The starting design was a nanobody set against a mostly helical face of a COMM domain-containing protein from Cuscuta. All structures and outcomes here are model predictions, and experiments might show different binding effects. Residues are numbered sequentially along each chain, not by an antibody scheme.

Target: MNSGSVWEHLPLLVRANSKESVEYIFQALWRTRKTGLDAADRRLFQEMLNLPGGDSDLDPLLVCLRILIRRCVFEGVKKDEIQMLFPDGVLPELQRLLTLLLQKFQKEWQEDVANDRQQVVLRQGNDNSEA

Starting nanobody: QVQLVESGGGLVQAGGSLRLSCAASGFTFSSILVRWYRQAPGKEREWVAAIFASSGSTYYADSVKGRFTISRDNAKNTVYLQMNSLKPEDTAVYYCNVIKFEGRGRYSNYWGQGTQVTVSA

Predicted complex (target, then binder):
Amino acid sequence: MNSGSVWEHLPLLVRANSKESVEYIFQALWRTRKTGLDAADRRLFQEMLNLPGGDSDLDPLLVCLRILIRRCVFEGVKKDEIQMLFPDGVLPELQRLLTLLLQKFQKEWQEDVANDRQQVVLRQGNDNSEA
Amino acid sequence: QVQLVESGGGLVQAGGSLRLSCAASGFTFSSILVRWYRQAPGKEREWVAAIFASSGSTYYADSVKGRFTISRDNAKNTVYLQMNSLKPEDTAVYYCNVIKFEGRGRYSNYWGQGTQVTVSA
């Protein structure tokens, strides 16, 4: 099941001038999964993606990426099934890049979720997280 | 033990130039996005420029494009911000920032103490 409007902004990622930029965007979206991106990070992302429409281009893309991340981490998707998260129409090169990035981070992010629950249960402190 | 130390700020007339440095100790900039921010009195902190230390890819806020240049010297573990054609609205404390992704979803957020830049009319 997919929504055409959710997926229609995903191709904006091909505007990134490097795989390094896309990887950074994914890591930053995970880091800010609870807080959201601040204005400074949003402007940085617009420059990394060369987005002429500003927030009107960026916001739908971020929604799509956060949905992918959440499905990858929380919905029991196996590593070799991650490519099934994409609808038919996604550019093959983009799907391959995003599949590899999600595969790279999946275990680490699942461990983060477990550690977050552990920290809440044991105490309200943290050792190195941003908050 | 990890520190970022900014330097190079000062008082300069409009149209002038300054070069800021951000020196890291206790870690290496490799595989890290290094960012410059600034904060003017009474305003929110704003992003200015960024560089991936590994590749040298650079990004700039619109307000500084064409006037500021970010660069790195990995042998000295230092990032620079060359600021040309300075305007009074560039007056701010300038901060260097690194968010280091440490693996296993952990990250470290480091800020320097800042360096004051004052541009007189």

In CDR2, the binder's F52 and Y59 covered a patch formed by target E20, S21, Y24, L44, E47 and M48, while binder S54 and S55 hydrogen-bonded to E20. From CDR1, L33 leaned on target Y24, and R35 formed a salt bridge with target D41, although it also lay near the like charge of target R31. Framework residues Y37 and W47 rested on the target helix carrying A40. Target E47 paired with binder K65 but had the acidic binder D62 nearby. CDR3 met target R31 through I99 and Y107.

Each trial changed the best design so far, called the parent.

## Trial 1: Y59F+F101L

Binder Y59 lay against target L44, E47 and M48 and hydrogen-bonded to S21, whereas F101 in CDR3 had no steady contact. With both changed, predicted binding was stronger, and the variant became the parent.

F59 kept the packing without the hydrogen bond, and L101 grazed target Q27 and E108. The pose shifted, giving binder R35 a hydrogen bond to target Y24. A plain phenyl ring may suit the greasy leucine and methionine surface, but this pair did not separate the two changes.

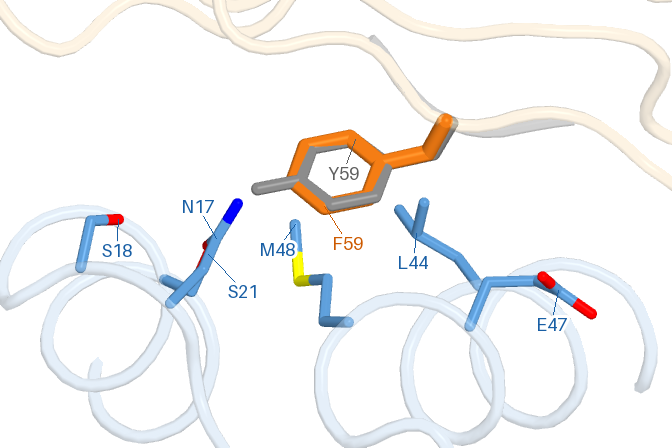
Y59F is shown among target S21, L44, E47 and M48, with the old side chain gray, the new one orange and target residues blue. Only one of the repeated predictions is pictured each time, with dashes for its possible hydrogen bonds; only those that persist from model to model count as bonds in the text.

## Trial 2: F59Y+N109E

This trial restored the hydroxyl to binder F59, which covered target L44, E47 and M48, and placed an acid at CDR3 position 109, where asparagine had no steady contact. The pair was predicted to be very harmful.

The variant could not be placed reliably on the target. Undoing Y59F may have contributed, but the starting design had docked with tyrosine there, so the hydroxyl alone was an incomplete explanation.

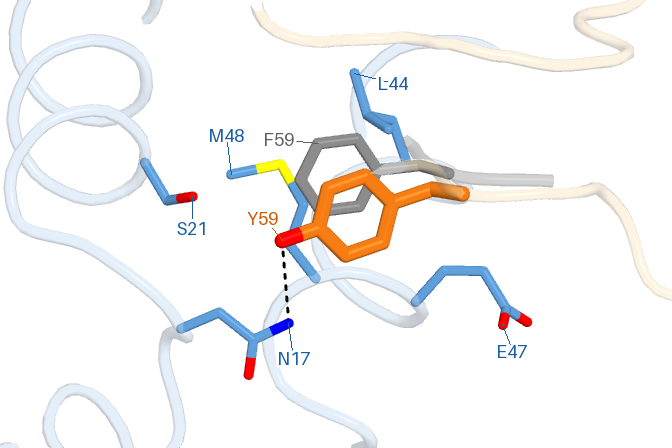
F59Y is shown beside target N17, S21, L44, E47 and M48.

## Trial 3: F52E+R104K

Binder F52 nestled among target E20, S21, Y24 and M48, and R104 in CDR3 made a backbone hydrogen bond with target N115. Predicted binding became far weaker, and the parent was kept.

No dependable pose emerged. F52E was the likelier cause, since it removed an aromatic ring and brought a negative charge near target E20, whereas R104K preserved both charge and backbone.

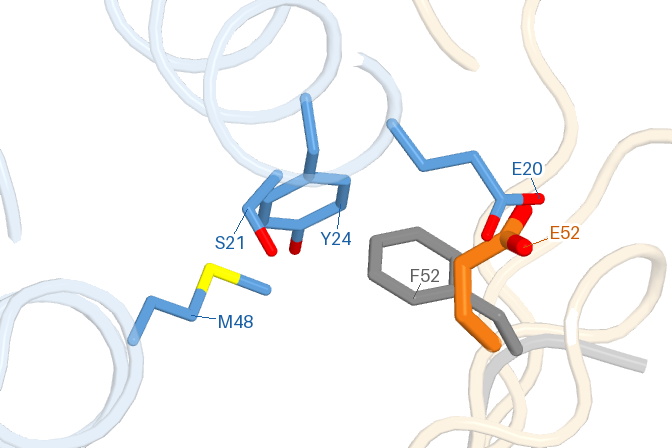
F52E is laid onto the parent's pose, near target E20, S21, Y24 and M48.

## Trial 4: R35V+Y107F

Binder R35 bonded to target Y24 and D41 while sitting close to R31, and binder Y107 rested against that same R31. Changing both was predicted to be harmful.

V35 touched target L44, and F107 met target Q27 and R31. As the pose shifted, binder Y37 and R45 gained polar links to target D41 and D38, and binder I99 moved from target R31 to Y24. Binder F59 lost target L44, however, and binder G105 lost its backbone bond to target D112. The arginine's polar bonds may have been worth more than relief from its repulsion, though Y107F could also have cost something.

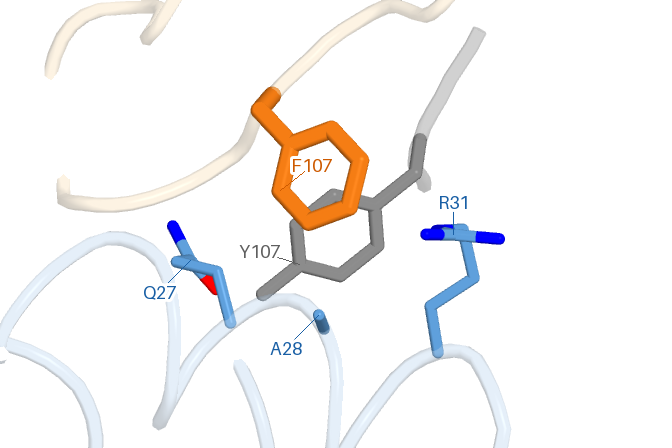
Y107F is shown near target Q27, A28 and R31, with the old binder laid onto the new pose.

## Trial 5: S55I+F59L

Both changes fell in CDR2, where S55 hydrogen-bonded to target E20 and F59 covered target L44, E47 and M48. The result was much weaker predicted binding.

The modelled complex was too uncertain to read. Isoleucine cannot replace serine's hydroxyl, and leucine lacks the broad face of a ring, so either loss could have unsettled the loop.

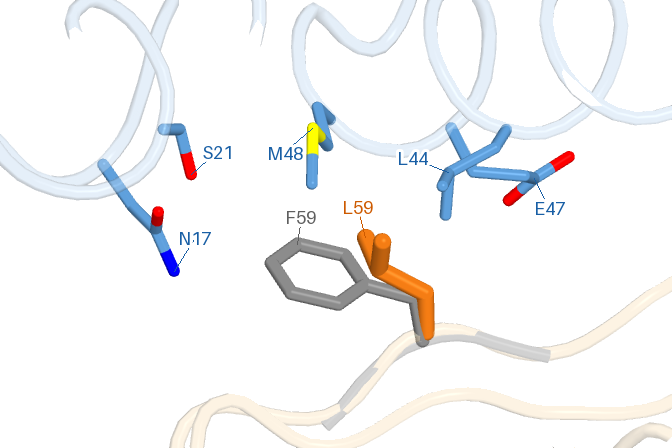
F59L is laid onto the parent's pose, beside target S21, L44, E47 and M48.

## Trial 6: A53G+L101F

Binder A53 in CDR2 had no lasting contact, and L101 only brushed target Q27 and E108. These changes were predicted to be harmless, but they offered no clear gain and were not carried forward.

G53 stayed off the target, while F101 settled against target E108. Since restoring this phenylalanine made little difference, Y59F probably supplied the benefit in trial 1, unless A53G masked an effect.

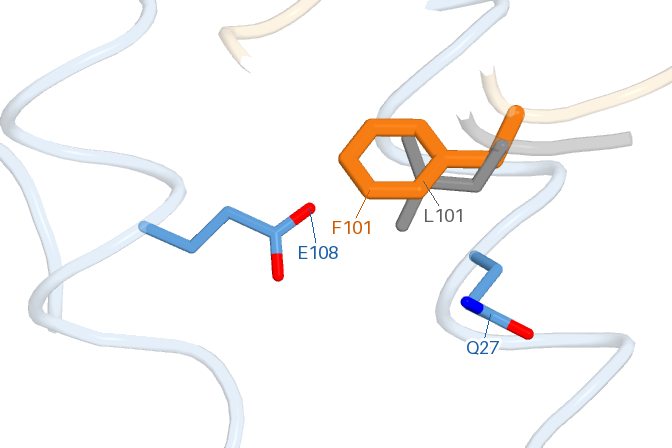
L101F is shown near target Q27 and E108.

## Trial 7: F59I+Y107F

Binder F59, on target L44, E47 and M48, became isoleucine, and Y107, on target R31, lost its hydroxyl. Predicted binding fell far below the parent's.

No convincing placement was found. Y107F had been compatible with a defined pose in trial 4, which cast suspicion on F59I. A branched side chain may fit poorly where a flat ring had lain.

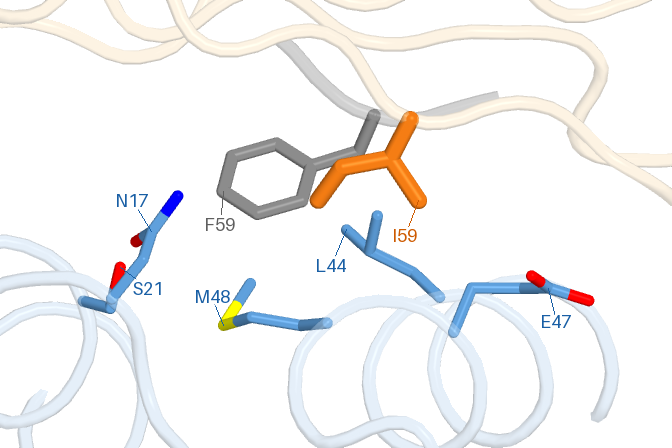
F59I is shown beside target N17, S21, L44, E47 and M48.

## Trial 8: L33M+F59V

Binder L33 touched target Y24 and M48, next to the L44, E47 and M48 patch under binder F59. The combination was predicted to be strongly harmful.

M33 held target Y24 and traded M48 for L44, while V59 reached the same residues as the ring had. Target E20 lost its bond to binder S54 and gained one to the backbone of S55. These modest differences did not explain so large a drop, although valine may have covered the patch less fully.

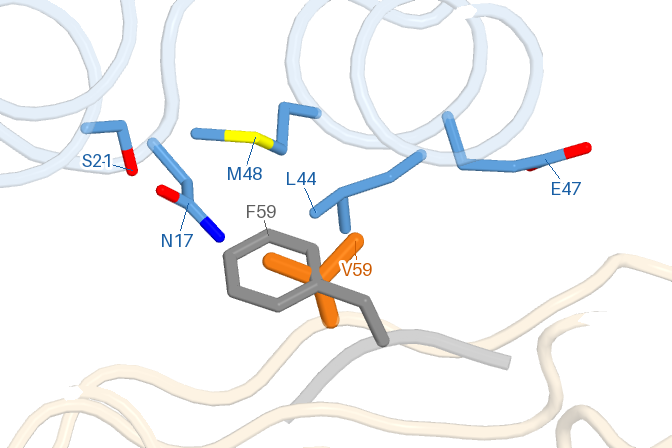
F59V is shown next to target S21, L44, E47 and M48.

## Trial 9: L33G+G105K

This trial removed the side chain of binder L33, which touched target Y24 and M48, and added one at G105, whose backbone bonded to target D112. Far weaker binding was predicted.

The variant had no trustworthy pose. Glycine at 33 may have left a hollow in the nonpolar contact. Lysine might seem suited to the acids near target D112, but the loop may have needed glycine's flexibility.

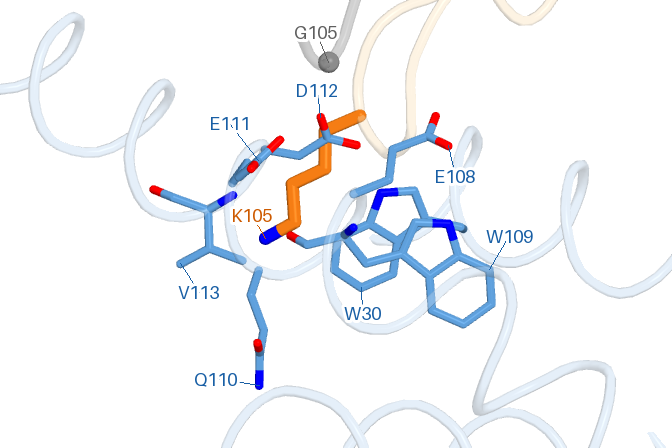
G105K is laid onto the parent's pose, near target W30, E108, W109, E111 and D112.

## Trial 10: F52Y+S55K

Binder F52 sat among target E20, S21, Y24 and M48, with binder S55 bonded to E20. The two changes together were predicted to be very harmful.

Again the placement was uncertain. Tyrosine kept the ring, and lysine could in principle pair with target E20, but both were larger than the residues they replaced. This corner may have had little spare room.

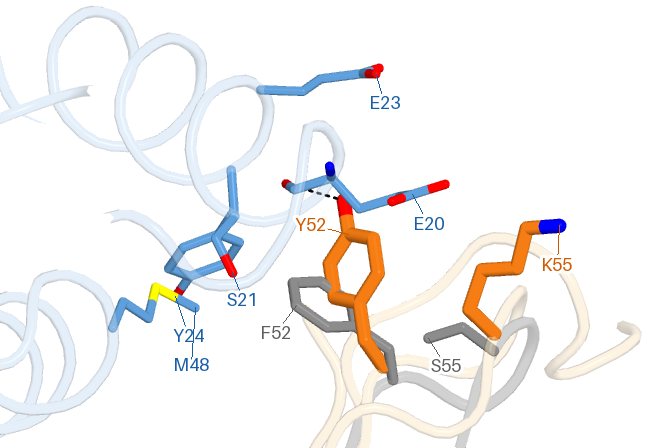
F52Y+S55K is shown near target E20, S21, E23, Y24 and M48.

## Trial 11: A53V+N109E

Neither binder A53 nor binder N109 had a steady contact with the target. Changing them was predicted to be helpful, and this variant became the parent.

V53 still made no steady contact, but binder E109 formed a salt bridge with target R31. The pose shifted, bringing binder R35 against target L44 and binder R104 against target E108. Binder I99 moved from target R31 to Y24, and binder G105 released target D112.

The new charge pair was the most direct explanation, though valine may have helped shape CDR2. N109E had also appeared in trial 2, so its value apparently depended on its company, perhaps on keeping F59.

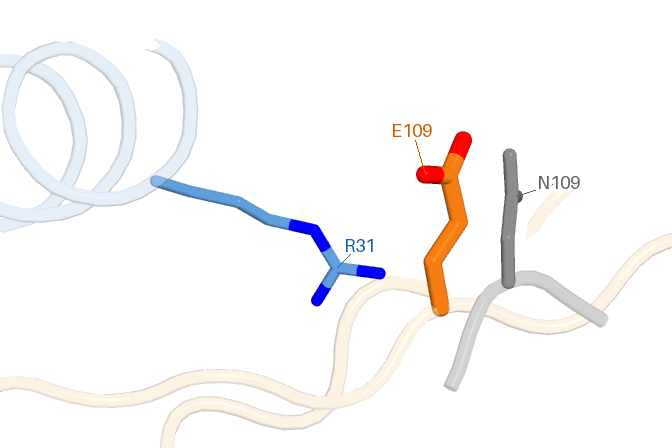
The binder's N109E is shown with target R31.

## Trial 12: R106G+S108R

In the new parent, binder R106 formed salt bridges with target E111 and D112, lay along target E108 and hydrogen-bonded to its backbone. Binder S108 just reached target R31. Predicted binding weakened when both were changed.

Neither G106 nor R108 held a steady contact. Binder R35, I99 and R104 lost the packing gained in trial 11, while I99 returned to target R31 and binder L101 met target E108. The loop's net charge was unchanged, which suggested that the arginine was useful only where it could reach the acidic patch.

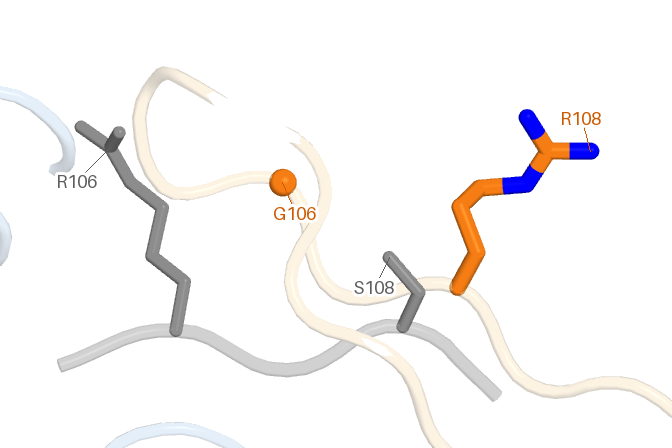
R106G+S108R is shown with the old binder laid onto the new pose and no target residue close enough to draw.

## Trial 13: S55G+Y107W

Binder S55 bonded to target E20. Binder Y107 by then lay among target Y24, Q27, A28 and R31, with a backbone hydrogen bond to R31. The pair was predicted to be harmful.

G55 scarcely reached target E20, and W107 kept only its packing against R31. Also lost were the contacts of binder R35, I99 and G105 with target L44, Y24 and W109, respectively. Tryptophan may have been too bulky for the tyrosine's seat, and the missing serine hydroxyl probably added to the cost.

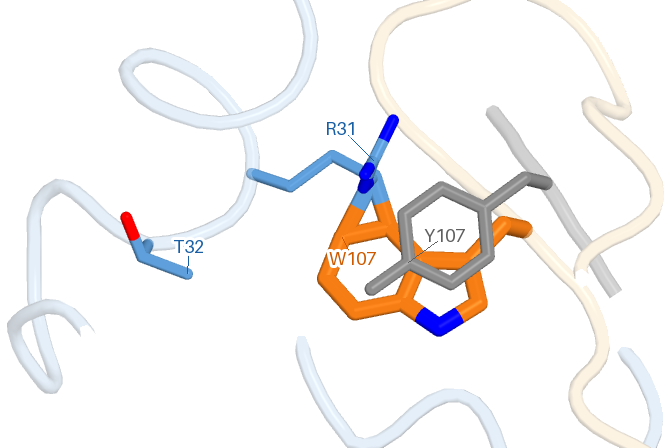
Y107W is shown near target R31 and T32, with the old binder laid onto the new pose.

## Trial 14: L33T+F59L

Binder L33 touched target Y24 and M48, and F59 spanned target N17, L44, E47 and M48. Replacing them made predicted binding much weaker.

No reliable complex was obtained. Both changes shrank the nonpolar cover around target M48, a plausible cause. Every aliphatic replacement for F59 had fared very poorly, although each came with a second change.

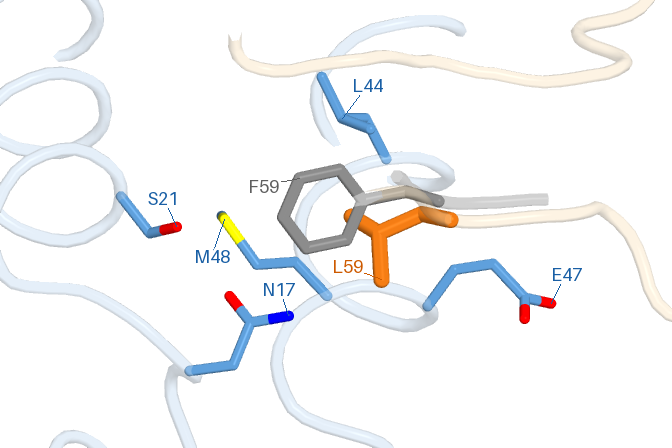
F59L is shown beside target N17, S21, L44, E47 and M48.

## Trial 15: I99L+G103P

In CDR3, I99 leaned on target Y24, while G103 had no steady contact. These changes were predicted to be harmful, and the parent stayed.

L99 still touched target Y24, and P103 remained off the target. Further along the loop, binder G105 lost its bond to target W109, binder R106 its bond to the backbone of target E108, and binder Y107 its contact with target A28. Proline may have constrained the loop unfavorably, though the altered branching at 99 could also have moved it.

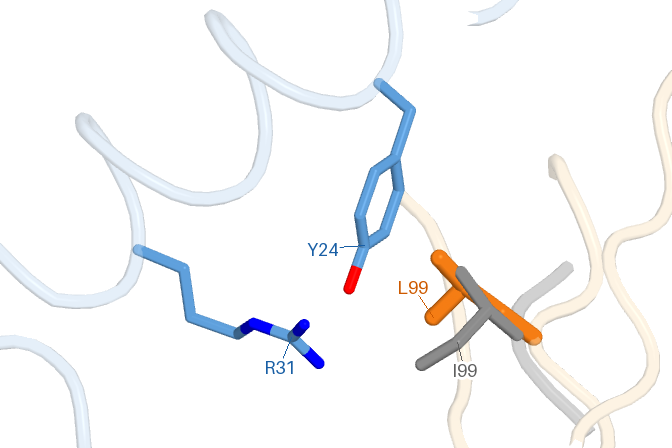
I99L is shown near target Y24 and R31.

## What the target wants from a binder

The best design came from trial 11 and carried A53V+Y59F+F101L+N109E. Its modelled interface was confident, and its predicted binding was far stronger than that of the start.

Final nanobody: QVQLVESGGGLVQAGGSLRLSCAASGFTFSSILVRWYRQAPGKEREWVAAIFVSSGSTFYADSVKGRFTISRDNAKNTVYLQMNSLKPEDTAVYYCNVIKLEGRGRYSEYWGQGTQVTVSA

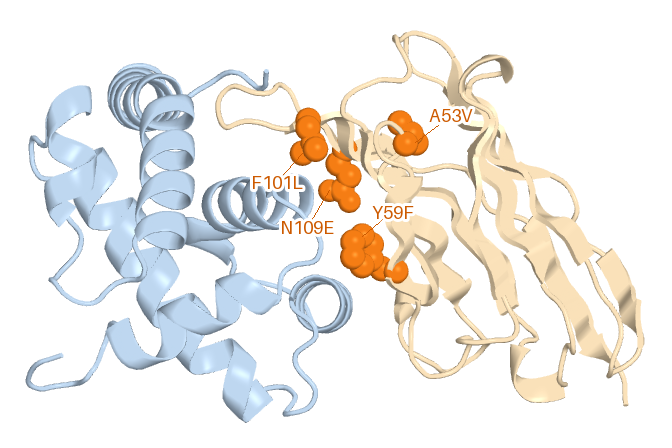
The whole final complex is shown with the target pale blue, the binder pale orange and the side chains that differ from the start as orange spheres.

Because changes came in pairs, preferences at single positions remained inferences. The predictions favored a nonpolar core over target Y24, L44 and M48, made of phenylalanines at binder positions 52 and 59 and leucine at 33, flanked by W47 and I99. Around it they favored well-placed polar partners: binder S55 for target E20, binder R35 and Y37 for target D41, and binder K65 for target E47. In CDR3 they favored Y107 and an acid at 109 for target R31, and R106 for the target's acidic E108, E111 and D112. Binder positions 53 and 101 appeared more tolerant.

The predictions argued against aliphatic residues at binder position 59, smaller ones at 33, and added charge or bulk at 52 and 55. They also disfavored variants that replaced the arginines at 35 and 106, the tyrosine at 107, or the glycines at 103 and 105 that probably let CDR3 fit the target.